How can a binder grip a surface where helical leucines and small polar side chains lie beside loops crowded with arginine? It has to cover nonpolar groups while accommodating a good deal of positive charge. A DUF7227 domain-containing protein from Variovorax poses this problem, and the binder here is a nanobody (VHH). All structures and binding effects described are computed; none is measured.

Target sequence: MVRVSRNRKTGPIPVTTTSANSCPPTCGFKGNGCYAQSGPLAIHWKCVSEGRRGYSFDELLLEISTLRRHALWRHNQAGDLTPEAPGVIDGRKLTRLAMANRGRRGFTYTHYLPTPANRIAIRQANRLGFTVNLSAESLRQADEYLDHGVAPVVVVLPPSAVKATRTPAGRHVIVCPASTGNADCLNCGICQQRDRTSIVGFPAHGSGAKRVEAIFFKEVRP

Starting nanobody: QVQLVESGGGLVQAGGSLRLSCAASGFTDDIVVMNWFRRAPGKEREFVAAIRSEDGLLFYTDSVQGRFTISRDHAKNTVSLQMNSLRPEDTAVYYCAADYRSSDTLRMYWGQGTRVTVSA

Predicted structure:
């Protein structure tokens, strides 16, 4: 765990990083414009993924357990939830993490698909107060994810999407205030709000933005 | 002066049991987490077990889960580690450690350690 993030968008909150092996094989950005695969974060993530930095899962839980009460913190600036099998979240490990977070304001984003088993694990974590956001890759998928009623939803947007918008089902999409420079996560806190109905949108940018945009526009146009 | 003193180490046969104790003194603010760590010969120190003071939440490393039990005695300000079904690979120096927050600063304090030897 990094106790004070230096990332301008995240702000000065605790953040964790987990191995690239935690990412689901179905992640649309794995090798295709994942932000953690470029810049200074990619160097750090490589070290964690190779076992040169970081701790065991139990040691991670201990670091979470020592956070101040009510502390806002972000799980996985890189990596995803611990799997028990490809595409299947380890529900026991996620519950243990949510228990360690009890009395804190932890949040994360996952690219694990909300299968029946994954929905059970994600719902339980959100119920325990550890906010797990489902990461949608399109506005249509964001509607599908919200229809499950188990988690708040975030969505990646094309770089051209700079204003608030609506999904096809009429749901509000708020562009992340940290992406526009108007706030950081410490001042915003919206991604930790487990019972929000608004979708938070993240405009694609950085070294992978063209790749992310090309993927989305191909999938939207027949 | 904050101090942690371990006791209860010794020699035991494989399959046996041993109870370690840790007495904490001089802590005027909250101990956030009480920990047990161990260092086997030629290896790095590793986490074993912990208890969070605020809610009693328990943590165990996988290799000791179901065999070791951490507990706290509020009246005596002690933390104990009951070690059952001991194996030769449990041979190590066992350290008590406290995550202690004072004046908004979190620090980890260590005992001197107690030796546990498990004979085959």
């Amino acid at each position: 765990m990094v106790r004070v993030s230096r990332n301008r968008k995240t702000g000065p909150i605790p953040v964790t990083t987990t191995s690239a092996n935690s990412c689901p094989p179905t992640c649309g950005f794995k090798g295709n414009g994942c932000y953690a695969q470029s810049g200074p974060l990619a160097i750090h993530w490589k070290c964690v993924s190779e076992g040169r930095r970081g701790y065991s899962f139990d040691e991670l839980l201990l670091e979470i357990s020592t956070l101040r009460r009510h502390a806002l913190w972000r799980h996985n600036q890189a990596g995803d939830l611990t799997p028990e099998a490809p595409g299947v979240i380890d529900g026991r490990k996620l519950t243990r993490l949510a228990m360690a977070n009890r009395g804190r304001r932890g949040f994360t984003y996952t690219h694990y698909l909300p299968t029946p088993a994954n929905r059970i694990a994600i719902r339980q974590a959100n119920r325990l107060g550890f906010t797990v956001n489902l990461s949608a890759e399109s506005l249509r998928q964001a509607d599908e994810y919200l229809d499950h009623g188990v988690a708040p939803v975030v969505v990646v947007l094309p770089p051209s999407a700079v204003k608030a918008t609506r999904t096809p089902a009429g749901r509000h999409v708020i562009v992340c205030p940290a992406s526009t420079g108007n706030a950081d996560c410490l001042n915003c806190g919206i991604c930790q709000q487990r019972d929000r109905t608004s979708i938070v949108g993240f405009p694609a940018h950085g070294s992978g933005a063209k790749r992310v945009e090309a993927i989305f526009f191909k999938e939207v146009r027949p | 002066q904050v101090q942690l003193v371990e006791s209860g180490g010794g020699l035991v046969q494989a399959g046996g049991s041993l109870r370690l104790s840790c007495a904490a003194s001089g802590f005027t603010d909250d101990i956030v987490v009480m920990n047990w760590f161990r260092r086997a010969p030629g290896k790095e120190r590793e986490f074993v077990a912990a208890i969070r003071s605020e809610d009693g939440l328990l943590f165990y490393t996988d290799s000791v889960q179901g065999r070791f039990t951490i507990s706290r005695d509020h009246a005596k300000n002690t933390v104990s580690l009951q070690m059952n079904s001991l194996r030769p690979e449990d041979t190590a120096v066992y350290y008590c450690a406290a995550d202690y927050r004072s004046s908004d600063t979190l620090r980890m304090y260590w005992g001197q350690g107690t030796r546990v030897t498990v004979s085959a």

Numbering runs sequentially along each chain rather than following an antibody scheme, and CDR1 to CDR3 are the nanobody's binding loops. Each variant is made from, and compared with, the reference: the best design so far, initially the starting nanobody.

## Variant 1

Problem: In the binder's CDR3, Arg101 hydrogen-bonds to the backbone of target Thr66 and lies against target Arg68, despite their like charges. What does Arg101Leu do?

Solution: Predicted affinity falls sharply, and no reliable bound arrangement emerges. Leucine removes the repulsion, but the lost hydrogen bond probably matters more.

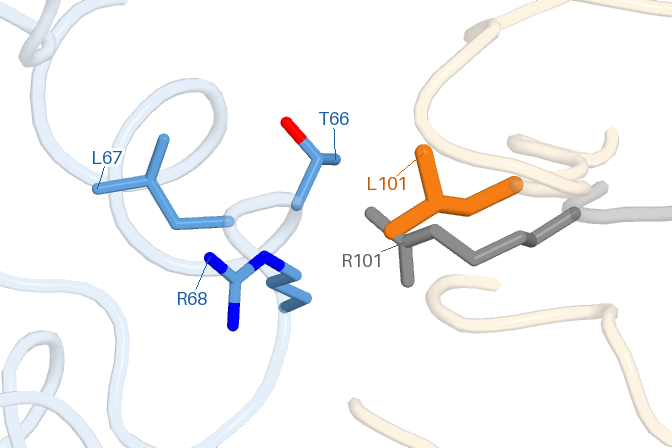
Arg101Leu, with the old side chain in gray, the new one in orange, and target Thr66, Leu67 and Arg68 in blue. The close-ups each come from a single predicted structure, whose polar contacts are dashed; the description keeps to bonds found in a majority of the models.

## Variant 2

Problem: Arg101Ser puts a small polar residue in place of the arginine that meets target Thr66 and Arg68. How does it fare?

Solution: This variant is expected to be a much weaker binder, and its placement is uncertain. Serine can donate a hydrogen bond but is presumably too short to reach the same backbone.

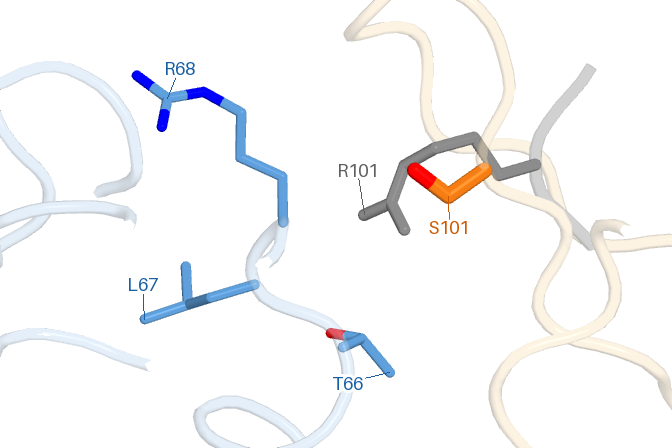
Arg101Ser beside target Thr66, Leu67 and Arg68.

## Variant 3

Problem: Binder Arg52, in CDR2, hydrogen-bonds to the backbone of target Met99 and Ala100, close to the target's positive Arg102 and Arg104. What follows from Arg52Trp?

Solution: Predicted affinity drops steeply, leaving no dependable model of the complex. A rigid indole ring probably cannot reach backbone carbonyls as the flexible arginine does.

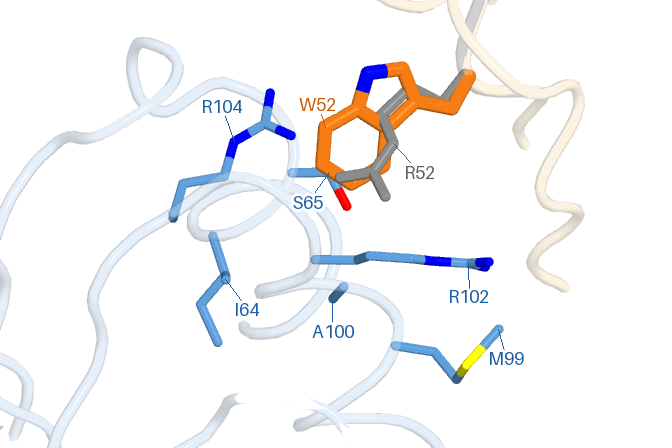
Arg52Trp, overlaid on the reference pose, near target Met99, Ala100, Arg102 and Arg104.

## Variant 4

Problem: Arg52Thr replaces the same link to target Met99 and Ala100 with a compact, neutral side chain. What is the effect?

Solution: Much weaker binding is predicted, with no clear docking position. Since large and small replacements both suffer, arginine's reach and hydrogen-bond donors seem to be what counts.

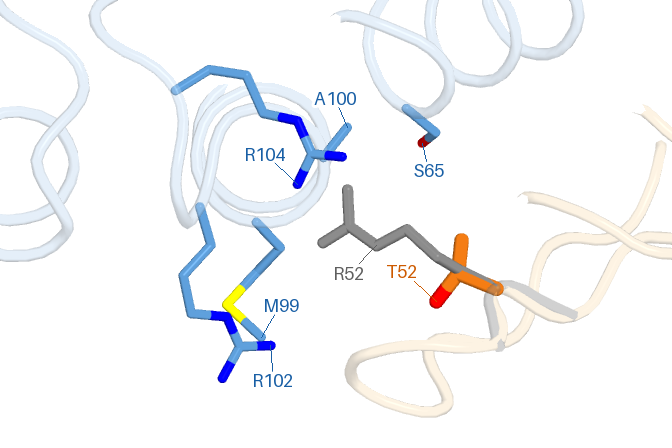
Arg52Thr, overlaid on the reference pose, near target Met99, Ala100, Arg102 and Arg104.

## Variant 5

Problem: Phe59Val shrinks a CDR2 residue resting on the target helix at Leu61, Leu62 and Ser65. Arg101Gln changes the partner of target Thr66 and Arg68. What do they do together?

Solution: Predicted affinity falls a long way, and the binder cannot be placed with confidence. The earlier losses at position 101 cast suspicion on glutamine, although this pair does not separate the mutations.

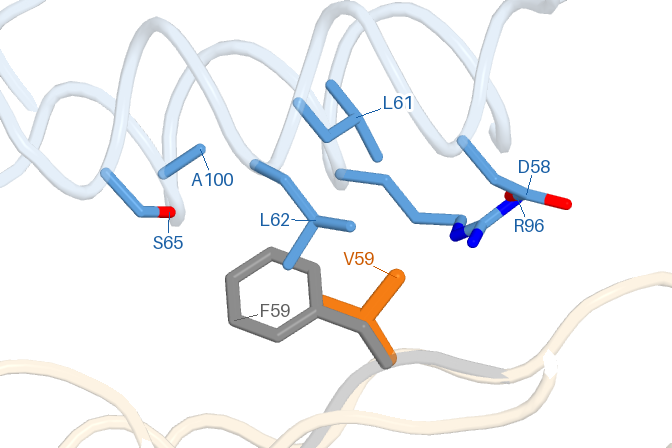
Phe59Val, superimposed on the reference pose, with target Leu61, Leu62 and Ser65.

## Variant 6

Problem: Binder Glu54, in CDR2, forms salt bridges with target Arg69 and Arg104, while binder Asp99, in CDR3, touches target Thr66. How do Glu54Asp and Asp99Leu fare?

Solution: The variant is expected to be a weaker binder. Asp54 keeps the salt bridges, but Leu99 only grazes Thr66. Target Ser65 gains a hydrogen bond from binder Arg52 and loses contact with binder Phe59. Leucine may fit poorly where a small polar residue sat, though neither mutation is tested alone.

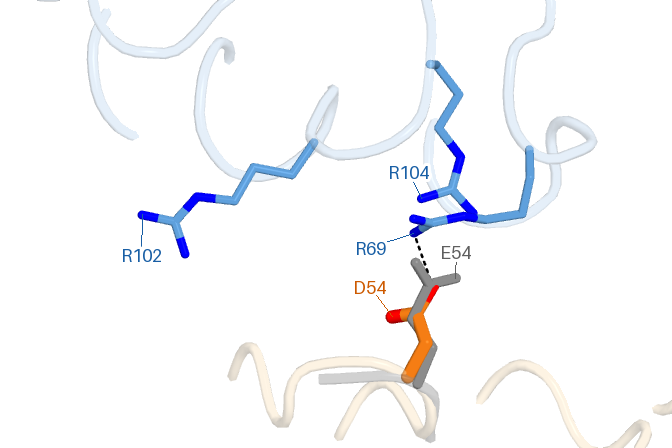
Glu54Asp among target Arg69, Arg102 and Arg104.

## Variant 7

Problem: Phe59Glu swaps the ring covering target Leu61, Leu62 and Ser65 for an acid. What happens?

Solution: There is a large fall in predicted affinity, and no trustworthy pose. Burying a carboxylate against leucines is probably costly, even on an arginine-rich target.

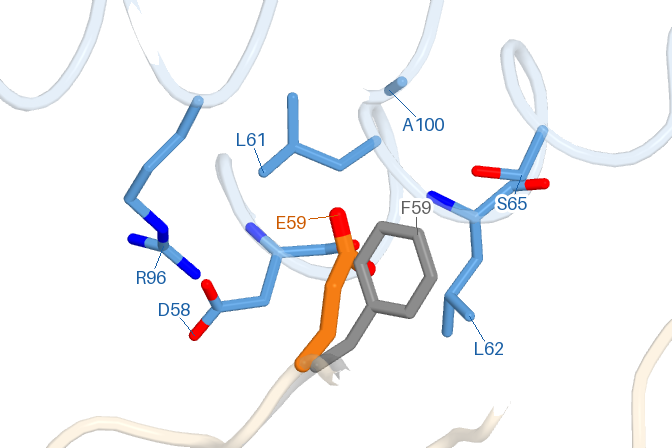
Phe59Glu, superimposed on the reference pose, with target Leu61, Leu62 and Ser65.

## Variant 8

Problem: Binder Met108, in CDR3, makes no consistent contact with the target. What does Met108Arg do?

Solution: Predicted affinity rises, and this variant replaces the starting nanobody as the reference. Arg108 merely brushes target Leu62. Elsewhere, binder Val32 now meets target Thr66, and binder Arg52 settles against target Ser65 and hydrogen-bonds to its backbone. The benefit may therefore be indirect, through the seating of the loops.

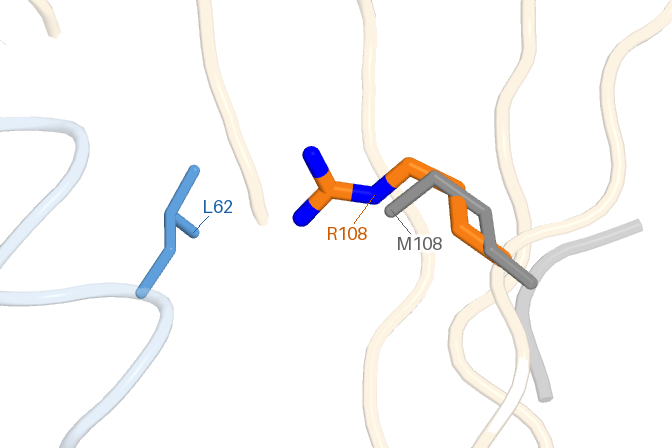
Met108Arg beside target Leu62.

## Variant 9

Problem: Binder Asp104, in CDR3, lies against target Arg68, making a salt bridge to it and a hydrogen bond through its own backbone. What is the effect of Asp104Gly?

Solution: A weaker binder is expected. Glycine keeps the backbone bond but gives up the packing and charge pairing, which likely explains the loss. Binder Arg52 also loses its bond to target Ser65, and a new salt bridge from binder Asp62 to target Arg96 apparently does not compensate.

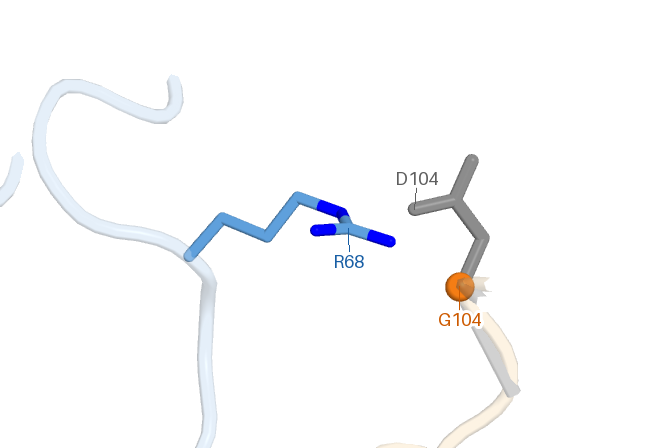
Asp104Gly beside target Arg68.

## Variant 10

Problem: In the reference, binder Glu54 pairs with target Arg69 and Arg104, and binder Phe59 covers target Leu61, Ser65 and Ala100. What comes of combining Glu54Asp and Phe59Val?

Solution: Predicted affinity rises, so both mutations join the reference. Asp54 preserves the salt bridges, while Val59 only skims target Leu61 and Arg96. Binder Arg52 now touches target Arg104, binder Leu57 reaches target Ala100, and binder Asp62 pairs with target Arg96.

Smaller side chains may let their neighbors approach more closely. Both mutations appeared in earlier unfavorable pairs, suggesting that their companions caused those losses, although the reference has also changed.

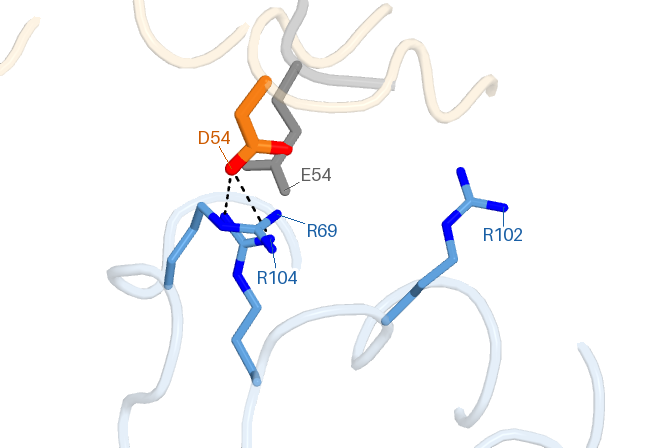
Glu54Asp with target Arg69, Arg102 and Arg104.

## Variant 11

Problem: Asp54Glu lengthens the acid facing target Arg69 and Arg104, and Asp99Asn neutralizes the residue against target Thr66. How does the pair compare?

Solution: Predicted affinity is essentially unchanged, and the reference stands. Both positions keep their contacts, and binder Arg108 gains a salt bridge with target Glu63. Unless opposing effects cancel, position 54 accepts either acid and position 99 does not need a charge.

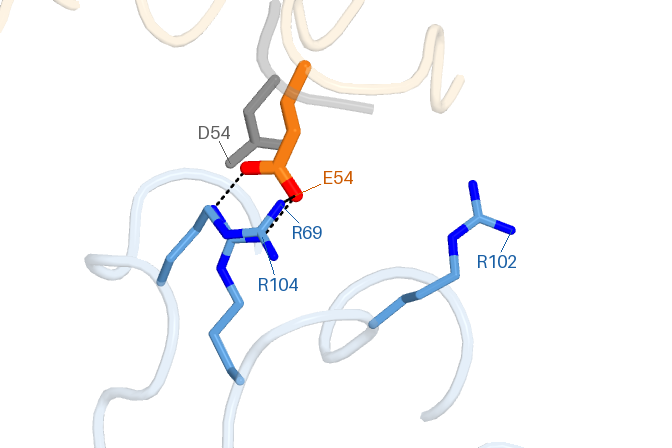
Asp54Glu with target Arg69, Arg102 and Arg104.

## Variant 12

Problem: Binder Arg101 still bonds to the backbone of target Thr66 and leans on target Arg68, with target Arg3 now nearby too. What does Arg101Ile do?

Solution: The variant is expected to be a far weaker binder, with no well-defined complex. Like the other replacements here, isoleucine lacks the long reach and guanidinium group that appear to anchor the loop.

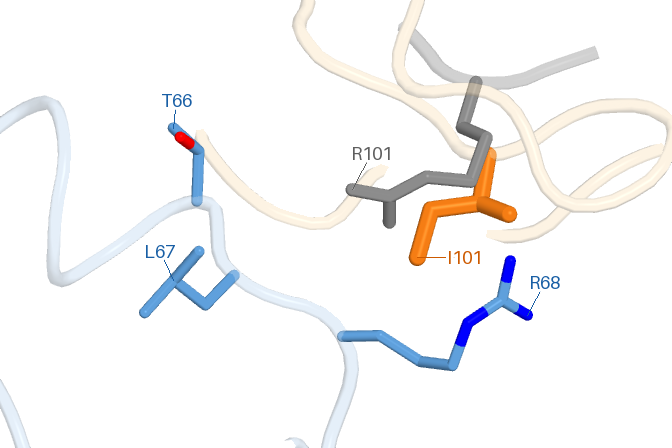
Arg101Ile beside target Thr66, Leu67 and Arg68.

## Variant 13

Problem: Binder Val33, in CDR1, sits against target Ser65 and Thr66. What follows from Val33Leu?

Solution: A stronger binder is expected, and Leu33 is carried forward. It touches the same target residues, so the contacts alone do not explain the gain. Its extra carbon may fill the space more snugly.

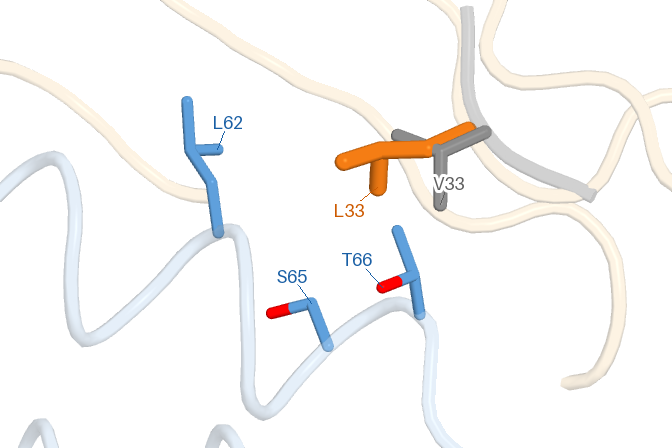
Val33Leu against target Leu62, Ser65 and Thr66.

## Variant 14

Problem: Binder Val32 in CDR1 and Leu106 in CDR3 both press on target Thr66. What happens with Val32Tyr and Leu106Tyr?

Solution: Predicted affinity falls heavily, and no convincing pose remains. The aromatic rings may overcrowd the space around Thr66, though either mutation could be responsible.

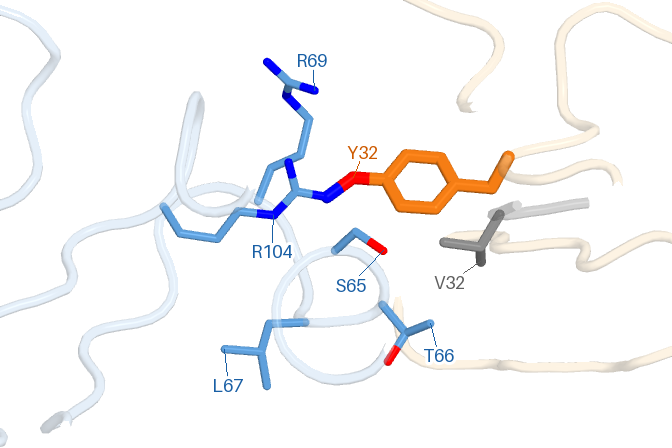
Val32Tyr near target Ser65, Thr66, Leu67 and Arg69.

## Variant 15

Problem: Binder Leu33 contacts target Ser65 and Thr66, and binder Asp55, in CDR2, forms a salt bridge with target Arg102. How do Leu33Tyr and Asp55Glu fare?

Solution: Far weaker binding is predicted, and the binder's position is unresolved. Tyrosine may be too bulky against the helix, or the longer acid may misalign the salt bridge; the pair cannot tell these apart.

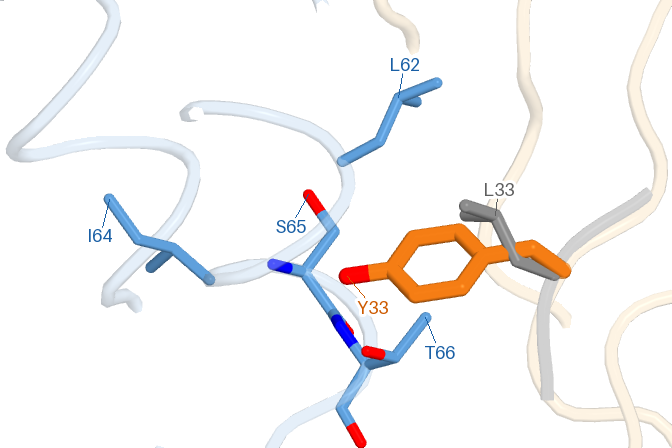
Leu33Tyr, overlaid on the reference pose, with target Leu62, Ile64, Ser65 and Thr66.

## The resulting design

The best design overall is variant 13, carrying Val33Leu, Glu54Asp, Phe59Val and Met108Arg. Its predicted affinity is far above that of the starting nanobody, and its interface is modelled with confidence.

Final sequence: QVQLVESGGGLVQAGGSLRLSCAASGFTDDIVLMNWFRRAPGKEREFVAAIRSDDGLLVYTDSVQGRFTISRDHAKNTVSLQMNSLRPEDTAVYYCAADYRSSDTLRRYWGQGTRVTVSA

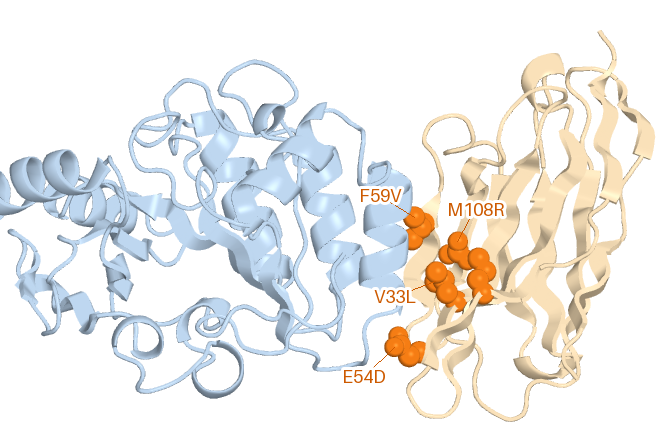
The final complex, with the target in pale blue, the binder in pale orange and the side chains that differ from the start as orange spheres.

## What this target wants

The predictions favor arginine at binder positions 52 and 101, where it hydrogen-bonds to target backbone despite the surrounding positive charge. That charge is met by acids elsewhere: binder Asp54 pairs with target Arg69 and Arg104, Asp55 with target Arg102, Asp104 with target Arg68, and framework Asp62 with target Arg92 and Arg96.

Over the helices, the models favor mostly moderate nonpolar side chains. Binder Val32, Leu33 and Leu106 gather around target Thr66, alongside a small polar residue at 99. Binder Leu57 covers target Met99 and Ala100, Val59 meets target Leu61, and framework Phe47 rests on target Asp58 and Leu62. Arginine is preferred to methionine at binder position 108, perhaps indirectly.

The predictions argue against replacing binder Arg52 or Arg101, stripping the side chain from 104, or placing an acid at 59. Less certainly, because the mutations come in pairs, they also disfavor leucine at 99 and tyrosines crowded around target Thr66.